The target is a methylated-DNA--protein-cysteine methyltransferase from Cellulomonas, or possibly one domain of it. Enzymes of this family repair alkylated DNA by transferring the alkyl group to one of their own cysteines.

Target sequence: MTVRVLATRPDGPTVHTEVGSPMGAVTLIGVGEVLTGLLLPATRERNVTAAGAYGPRDDTALTAARTQLTEYLTGERSDFDLDVHLVGSAFQVRVWEGLLRIPYGQTWSYGELAADIGYDPRTSSRAVGAANGANRIAVVVPCHRVIGANGTLTGFAAGIERKRFLLDLERPPVPAESTLF

The site combines a hydrophobic patch (P22, M23, L73, F165, L169) with a charged rim (E71, E76, E161, R164, D168, R171) and the C-terminal residues L180 and F181. The binder is a 70-residue, three-helix miniprotein that engages it mainly through helices 1 and 2.

Starting binder: MINVMDFFSLFFSLAPEFDEEDRRKLMSYYKEFGRLYKENGKKEEFTEEMEKLYEKFLKFVEEYRKRKAQ

This is the structural model for those sequences.
């Protein structure tokens, strides 16, 4: 299971669809089955663009992404098997590819991510944080897995409560010594 | 009676109230609901098993609130 970063945008029209979630409606954007955007509700509100940026609604597109996101949000899935195309500066893309190396259920600091992509943590963590916040494919490119060195949940465009929900979802289960059910 | 989607939304709205330790326990209820939802073919209506789990969930929330009020 892996997220595959396609070097070039695939041929065809950009379309979007929506998936219901505990965090509100999620907007998926892409070309056929290639994901180019995943916007949580707060991100959509802050980064409102013309409807043309999303393309027309097509609920027959992005079928794998819709299914896998639903499975992830119910705790059923920990890894994605999807093609993505990343649109951004060379530095942004390098940061976003670095995010894909952070395992499910783990977190890195911004400094650790900086070091992973070959930058000095002391001088680059702020720029890495800005690029992390500019991630266009939330969840699948796991920007929620990067936290402050002191454990602070900053730098997530969809807001702290959605970041916390995703991190809690990914944490190992509580040992079952006392039955909850 | 609420349905599974209503429960998921309720969970998200309640979770910020909890401290880290109890939020992890609360998340265990959420994951078990997800499992039952899948098991039942992702139908939105509660099964009998989900109704029992929901009652335990609500009791957990009530007991947490009593502790915080002290």
């Amino acid at each position: 299971m892996t997220v595959r970063v396609l070097a070039t945008r695939p041929d065809g029209p950009t379309v979007h669809t929506e998936v219901g979630s505990p965090m509100g409606a999620v907007t998926l954007i892409g070309v056929g089955e290639v994901l180019t955007g995943l916007l949580l509700p707060a991100t959509r509100e802050r980064n409102v663009t013309a409807a043309g940026a999303y393309g027309p609604r097509d609920d027959t597109a992005l079928t794998a992404a819709r299914t896998q996101l639903t499975e992830y949000l119910t705790g059923e899935r920990s890894d994605f098997d999807l093609d993505v195309h990343l649109v951004g500066s060379a530095f942004q893309v390098r940061v976003w590819e670095g995010l894909l190396r952070i395992p499910y259920g783990q977190t890195w600091s911004y400094g650790e991510l900086a070091a992973d992509i070959g930058y000095d943590p002391r001088t680059s963590s702020r720029a890495v944080g800005a690029a992390n916040g500019a991630n266009r494919i939330a969840v699948v490119v796991p920007c929620h897995r990067v936290i402050g060195a002191n454990g602070t949940l900053t730098g997530f465009a969809a807001g702290i409560e959605r970041k916390r929900f995703l991190l809690d979802l990914e944490r190992p289960p509580v040992p079952a010594e006392s039955t909850l059910f | 009676m609420i349905n599974v989607m209503d429960f998921f939304s309720l969970f998200f709205s309640l979770a910020p109230e909890f401290d880290e330790e109890d939020r992890r326990k609360l998340m265990s209820y959420y994951k078990e609901f997800g499992r039952l939802y899948k098991e039942n073919g992702k139908k939105e209506e509660f099964t009998e098993e989900m109704e029992k789990l929901y009652e335990k969930f609500l009791k957990f929330v009530e007991e947490y609130r009593k502790r915080k009020a002290q």

All structures here are computed models, and every binding outcome is a prediction drawn from them, not a measurement. Each step makes replacements in the parent, the best design up to that point, and is compared with it.

## Step 1: F11Y+Y30I

With F11Y+Y30I, predicted binding is greatly reduced. In helix 1, Y11 keeps the contact with target F165 and adds a hydrogen bond to D168. In helix 2, Y30 lies against target P22, L73, F165 and L169 and hydrogen-bonds to the L73 backbone, whereas the shorter I30 makes no lasting contact. That loss is the likelier cause, although neither replacement is tested alone.

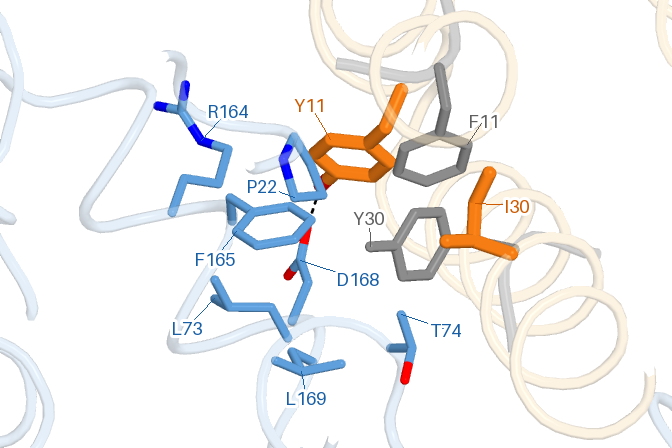
F11Y+Y30I near target P22, L73, F165 and D168, with old side chains gray, new ones orange and target residues blue. Here and below, any dashes link polar atoms that lie close in one sampled model; the text counts only contacts that most of the models share.

## Step 2: R23V+L53F

R23V+L53F reduces predicted binding. Valine cannot form the salt bridge between R23, in helix 2, and target D168, and in helix 3 F53 loses the contact L53 had with target F181. The binder adopts a different pose, with V23 against target M23. Either replacement could be responsible.

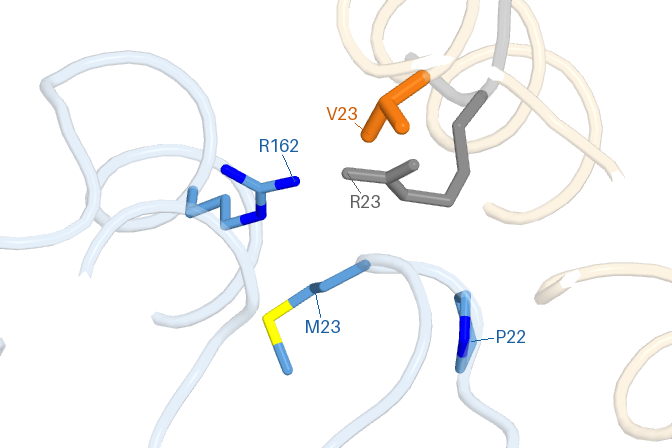
R23V near target P22, M23 and R162, with the old binder superimposed on the new pose.

## Step 3: K42E

Predicted binding is reduced by K42E. This loop position only grazes the target, at E71 and E76 before and T70 after. Binder K38 gains a salt bridge to target E71, while binder F8 and Y30 lose touch with T74 and L169, respectively. These scattered shifts offer no clear explanation.

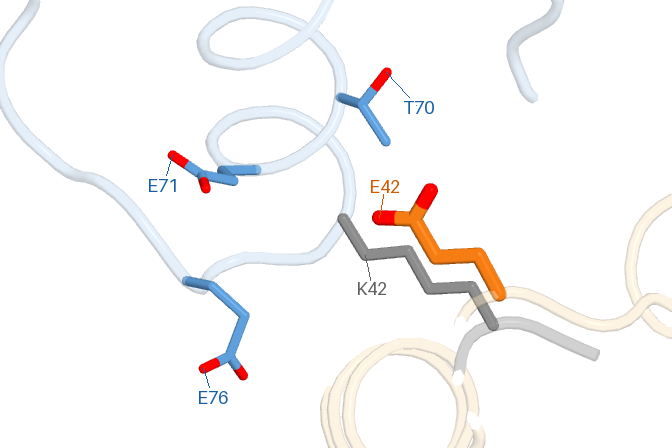
K42E with target T70, E71 and E76.

## Step 4: E20M

E20M sharply reduces predicted binding. E20, in helix 2, forms a salt bridge with target R171, while the uncharged methionine finds no stable partner. The charge pair appears to matter at this edge of the site.

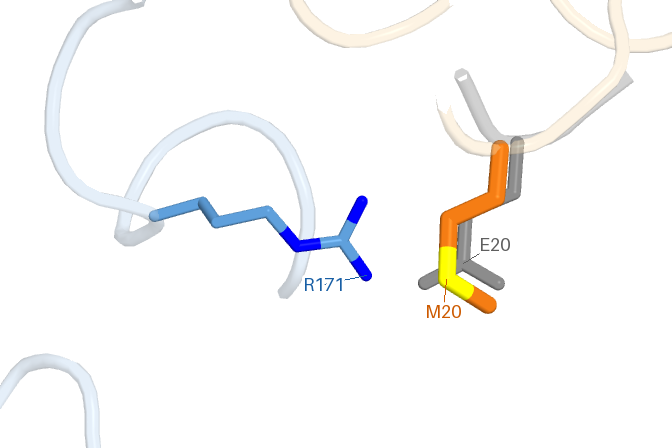
E20M beside target R171.

## Step 5: E20D

E20D leaves predicted binding essentially unchanged, so the parent is retained. The shorter aspartate still pairs with target R171, despite lying near the like-charged D168. Together with step 4, this suggests that negative charge matters more here than length.

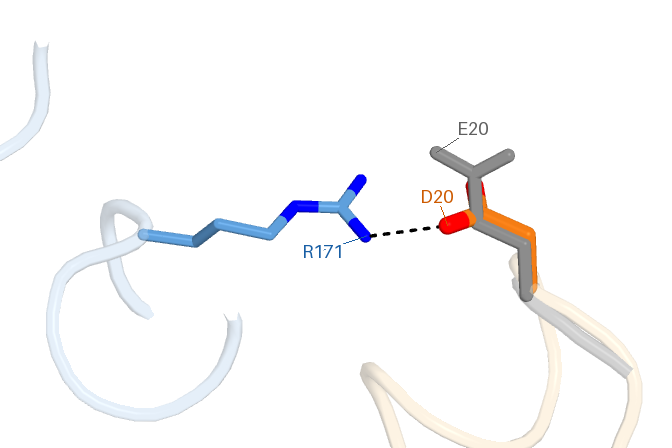
E20D beside target R171.

## Step 6: K31D

After K31D, predicted binding is greatly reduced. K31, in helix 2, rests against target L169 and hydrogen-bonds to the backbone of L169 and R171. The variant cannot be placed reliably on the target, so its contacts are unknown. Lysine can donate hydrogen bonds to backbone carbonyls, whereas a carboxylate would probably be repelled by them.

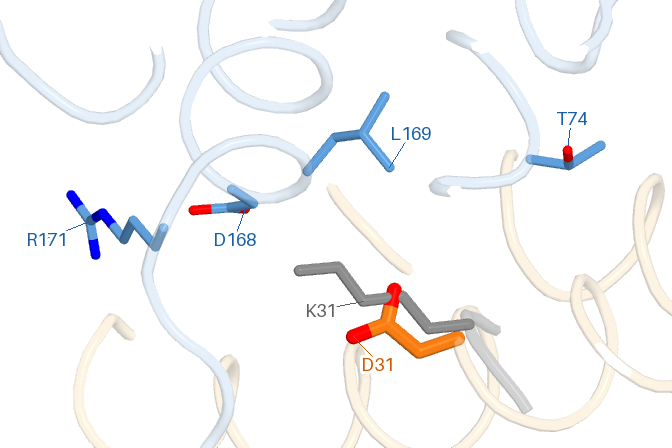
K31D near target D168, L169 and R171, with the variant superimposed on the parent's pose.

## Step 7: R23Y+K38F

R23Y+K38F produces a large reduction in predicted binding. Y23 lies along target R164 and D168 but cannot reproduce the salt bridge to D168. Further along helix 2, F38 touches target E71 in place of the K38 salt bridge to E76. Binder F12 also loses contact with P22 and F165. Aromatic rings seem poor substitutes for these charge pairs, though their separate effects are unresolved.

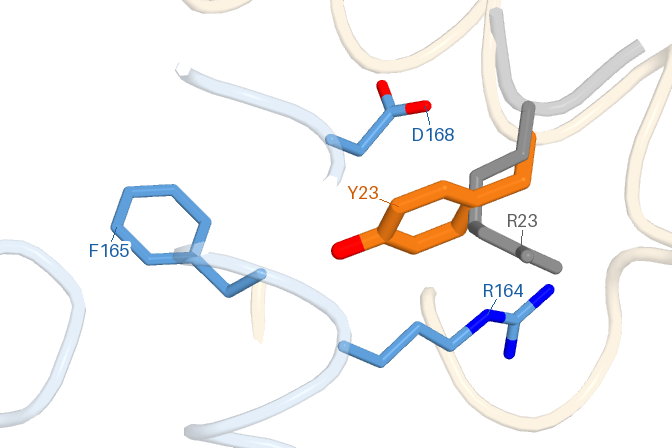
R23Y with target R164, F165 and D168.

## Step 8: Y37T

Predicted binding is strongly reduced with Y37T. Y37, in helix 2, only brushes target T74, and threonine makes no persistent contact. So small a loss hardly explains the result. The ring may help support the binder's fold, or the β-branched threonine may suit the helix poorly.

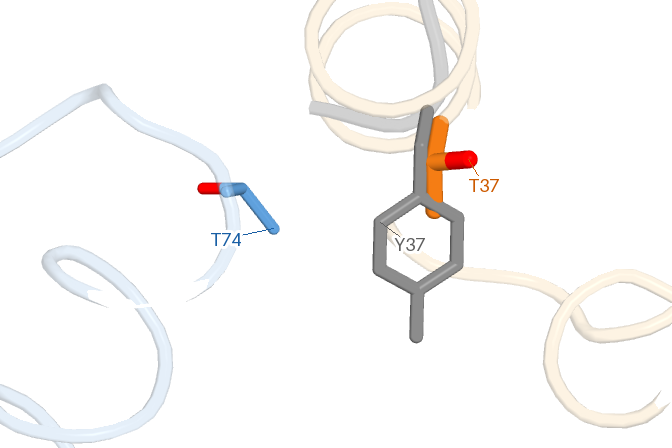
Y37T beside target T74.

## Step 9: F12Y+E20R

F12Y+E20R greatly reduces predicted binding, and the modeled placement becomes too uncertain to read. In the parent, F12 of helix 1 sits among target P22, M23, E161, R162 and F165. Tyrosine adds a hydroxyl there, while R20 would put a positive charge opposite target R171. Repulsion fits steps 4 and 5, but F12Y may also contribute.

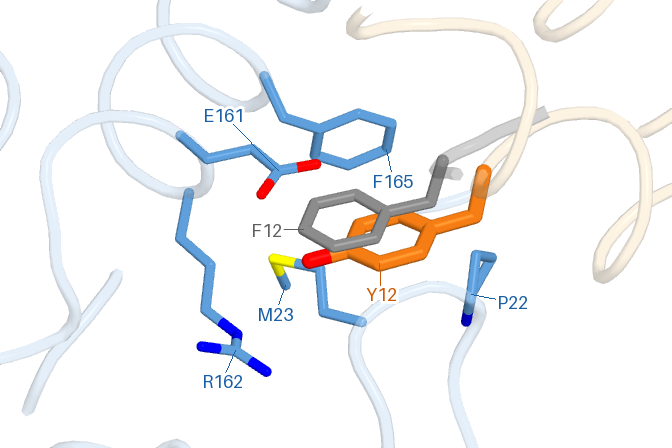
F12Y with target P22, M23, E161, R162 and F165.

## Step 10: F12Y+K25E

For F12Y+K25E, predicted binding is reduced. Y12 keeps most of the phenylalanine's contacts, losing target E161 and gaining a hydrogen bond to the R162 backbone. In helix 2, E25 rests on target L180, which K25 only skims, and binder K56 loses contact with F181. The contacts do not show which replacement is at fault.

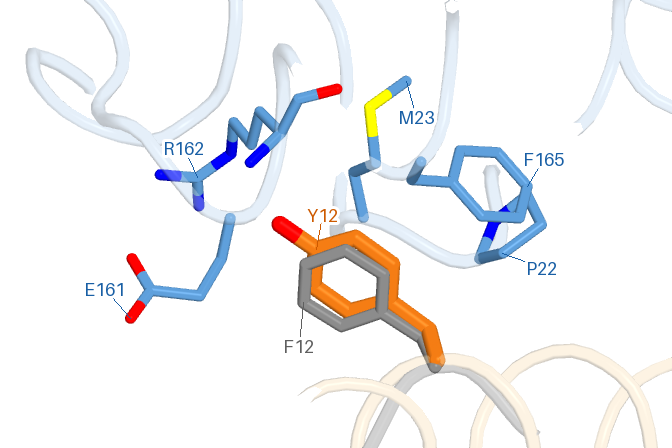
F12Y among target P22, M23, E161, R162 and F165.

## Step 11: K31E

K31E greatly reduces predicted binding and leaves the binder without a dependable placement. Glutamate is longer than aspartate but equally unable to donate the lysine's hydrogen bonds to the backbone of target L169 and R171. Both acids fare alike, which points to their chemistry more than their reach.

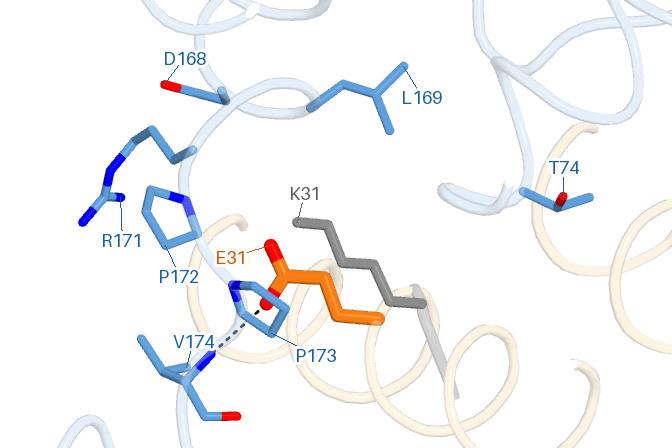
K31E near target D168, L169, R171 and P172.

## Step 12: F11Y+Y37W

With F11Y+Y37W, predicted binding is improved, and this design becomes the parent. Y11 contacts target F165 as F11 did, here without a bond to D168. The larger W37 covers target T70 and T74, where tyrosine had only a glancing contact. Elsewhere, binder K25 gains contact with L180 and Y30 loses L169. Added surface at position 37 is a plausible cause, consistent with step 8, but is not separated from F11Y.

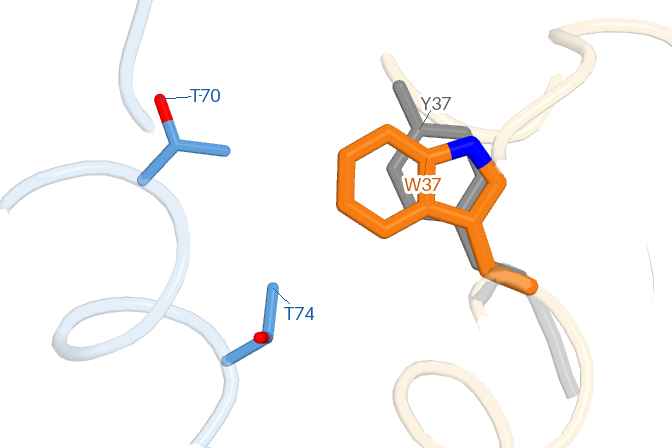
Y37W with target T70 and T74.

## Step 13: K25R

Predicted binding is about the same after K25R, and the parent stays. The side chain remains positive and moves from target L180 to E177. Binder Y30 gains contact with L73, while Y29 loses its hydrogen bond to the L180 backbone and K38 its salt bridge to E76. These peripheral contacts appear to be exchangeable.

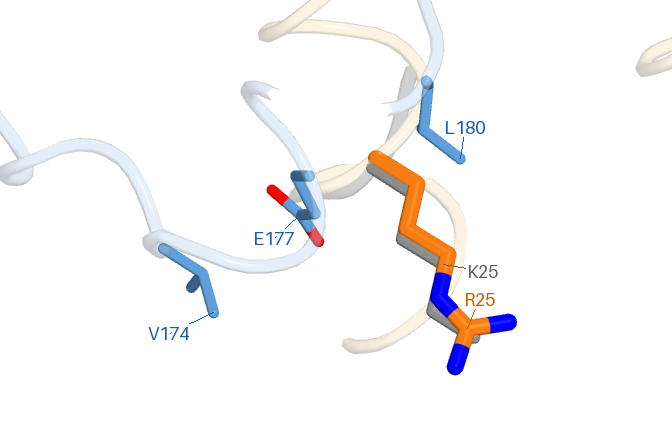
K25R with target V174, E177 and L180.

## Step 14: F12Q+K38N

F12Q+K38N leaves predicted binding essentially unchanged and is not carried forward. Q12 gives up much of the ring's contact surface, but still touches target F165 and hydrogen-bonds to the P22 backbone. N38 trades the salt bridge with target E76 for hydrogen bonds to T74 and E76. The new polar contacts may offset the losses.

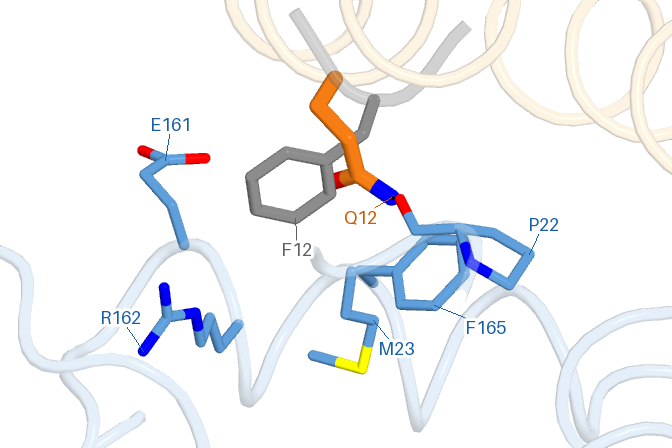
F12Q with target P22, M23, E161, R162 and F165.

## Step 15: F8H+S9G

F8H+S9G makes no appreciable difference to predicted binding, so the parent stands. In helix 1, H8 keeps the contact with target P22 but loses T74. Position 9 remains at the margin of P22 as either serine or glycine. A smaller, more polar ring seems adequate at position 8.

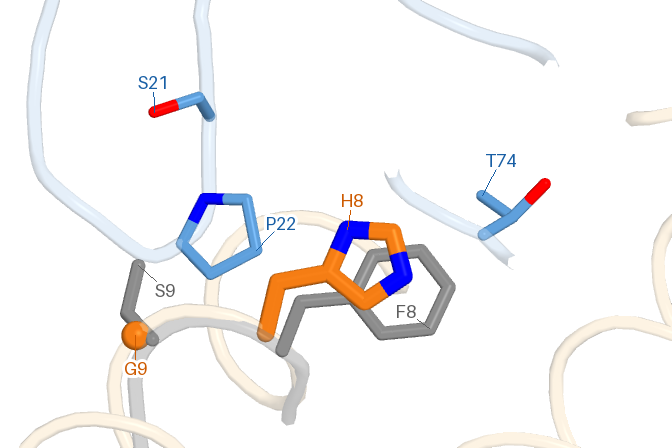
F8H+S9G with target S21, P22 and T74.

## Step 16: K42E

Made on the parent carrying F11Y+Y37W, K42E improves predicted binding and is carried forward. In that parent K42 forms a salt bridge with target E76, whereas E42 only grazes T70. Binder K38 also loses its salt bridge to E76 and F8 its contact with T74, while Y30 gains contact with L73. The contacts do not readily explain the gain. The same replacement has the opposite outcome in step 3, so its effect appears to depend on the surrounding sequence.

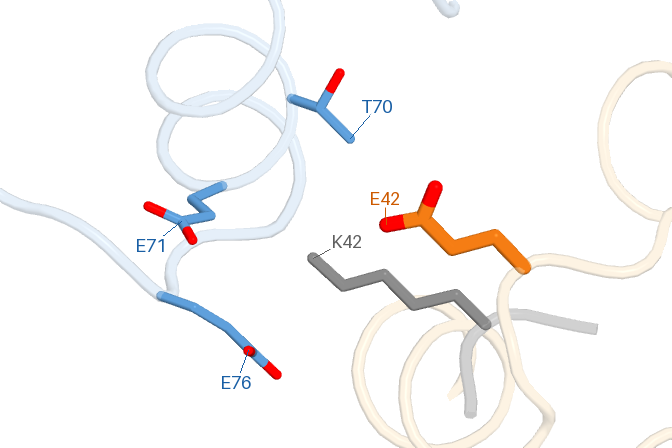
K42E with target T70, E71 and E76.

## Step 17: Y11F+R24Q

Predicted binding is greatly reduced by Y11F+R24Q. Position 11 contacts target F165 with either ring. R24, in helix 2, extends along target R171 and V174 and hydrogen-bonds to the P172 backbone, despite sharing the charge of R171. The shorter Q24 keeps R171 and bonds to D168, but loses P172 and V174. Lost reach is a plausible cause, although the reversion at position 11 may contribute.

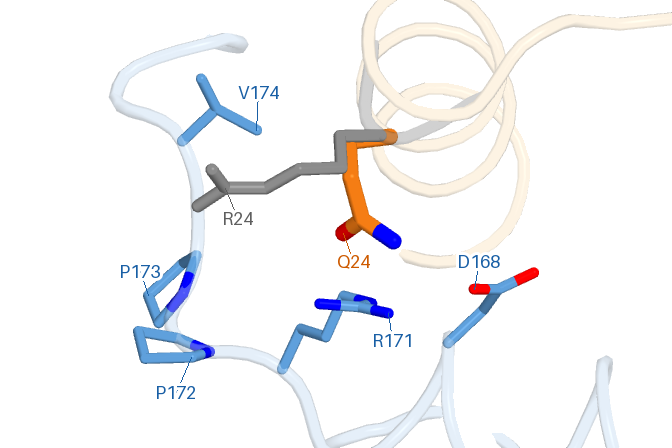
R24Q with target D168, R171, P172 and V174.

## Step 18: Y29L+Y30A

Y29L+Y30A severely reduces predicted binding, and no reliable arrangement of the complex emerges. In the parent's helix 2, Y29 lies against target L180 and F181, while Y30 contacts P22, L73 and F165 and bonds to the L73 backbone. Removing both rings probably strips away a central anchor, echoing step 1.

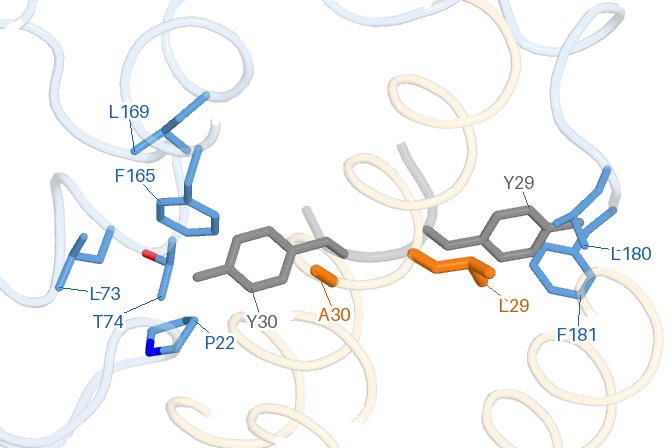
Y29L+Y30A with target P22, L73, F165, L180 and F181.

## Final design and the target's preferences

The best design is that of step 16, which carries F11Y+Y37W+K42E. Its predicted binding is greatly improved over the start, and its interface is modeled with confidence.

Final binder: MINVMDFFSLYFSLAPEFDEEDRRKLMSYYKEFGRLWKENGEKEEFTEEMEKLYEKFLKFVEEYRKRKAQ

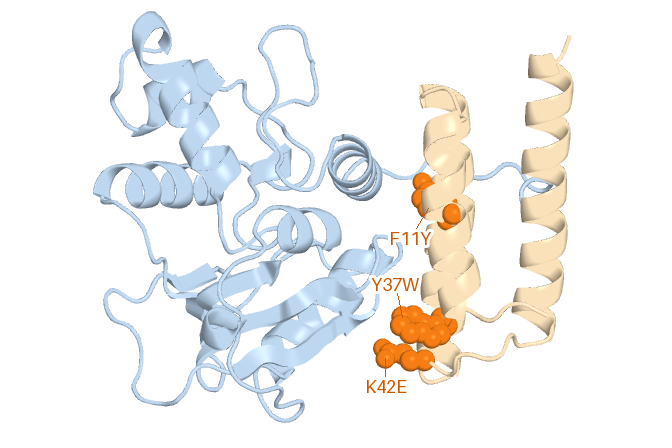
The final complex, with the target pale blue, the binder pale orange and side chains that differ from the start as orange spheres.

The predictions favor a helix 2 that covers the hydrophobic patch with Y30 and M27 and reaches target T70 and T74 with a large aromatic at position 37. Binder Y29 and L53 meet the target's C-terminal residues, and F8, Y11 and F12 complete the patch from helix 1. The roles of Y29 and Y30 rest on paired replacements, and that of M27 on contacts alone.

Around the rim, the predictions favor an acid at binder position 20 facing target R171, and lysine at 31 bonding to the backbone of L169. Less directly, they support arginine at 23 for D168 and at 24 for the P172 backbone. Positions 8, 9, 12, 25 and 38 tolerate certain replacements, mostly tested in pairs, and glutamate at 42 helps only in the design carrying Y11 and W37. The changes to avoid are an acid at 31, loss of the negative charge at 20, and small or nonaromatic side chains at 30 and 37.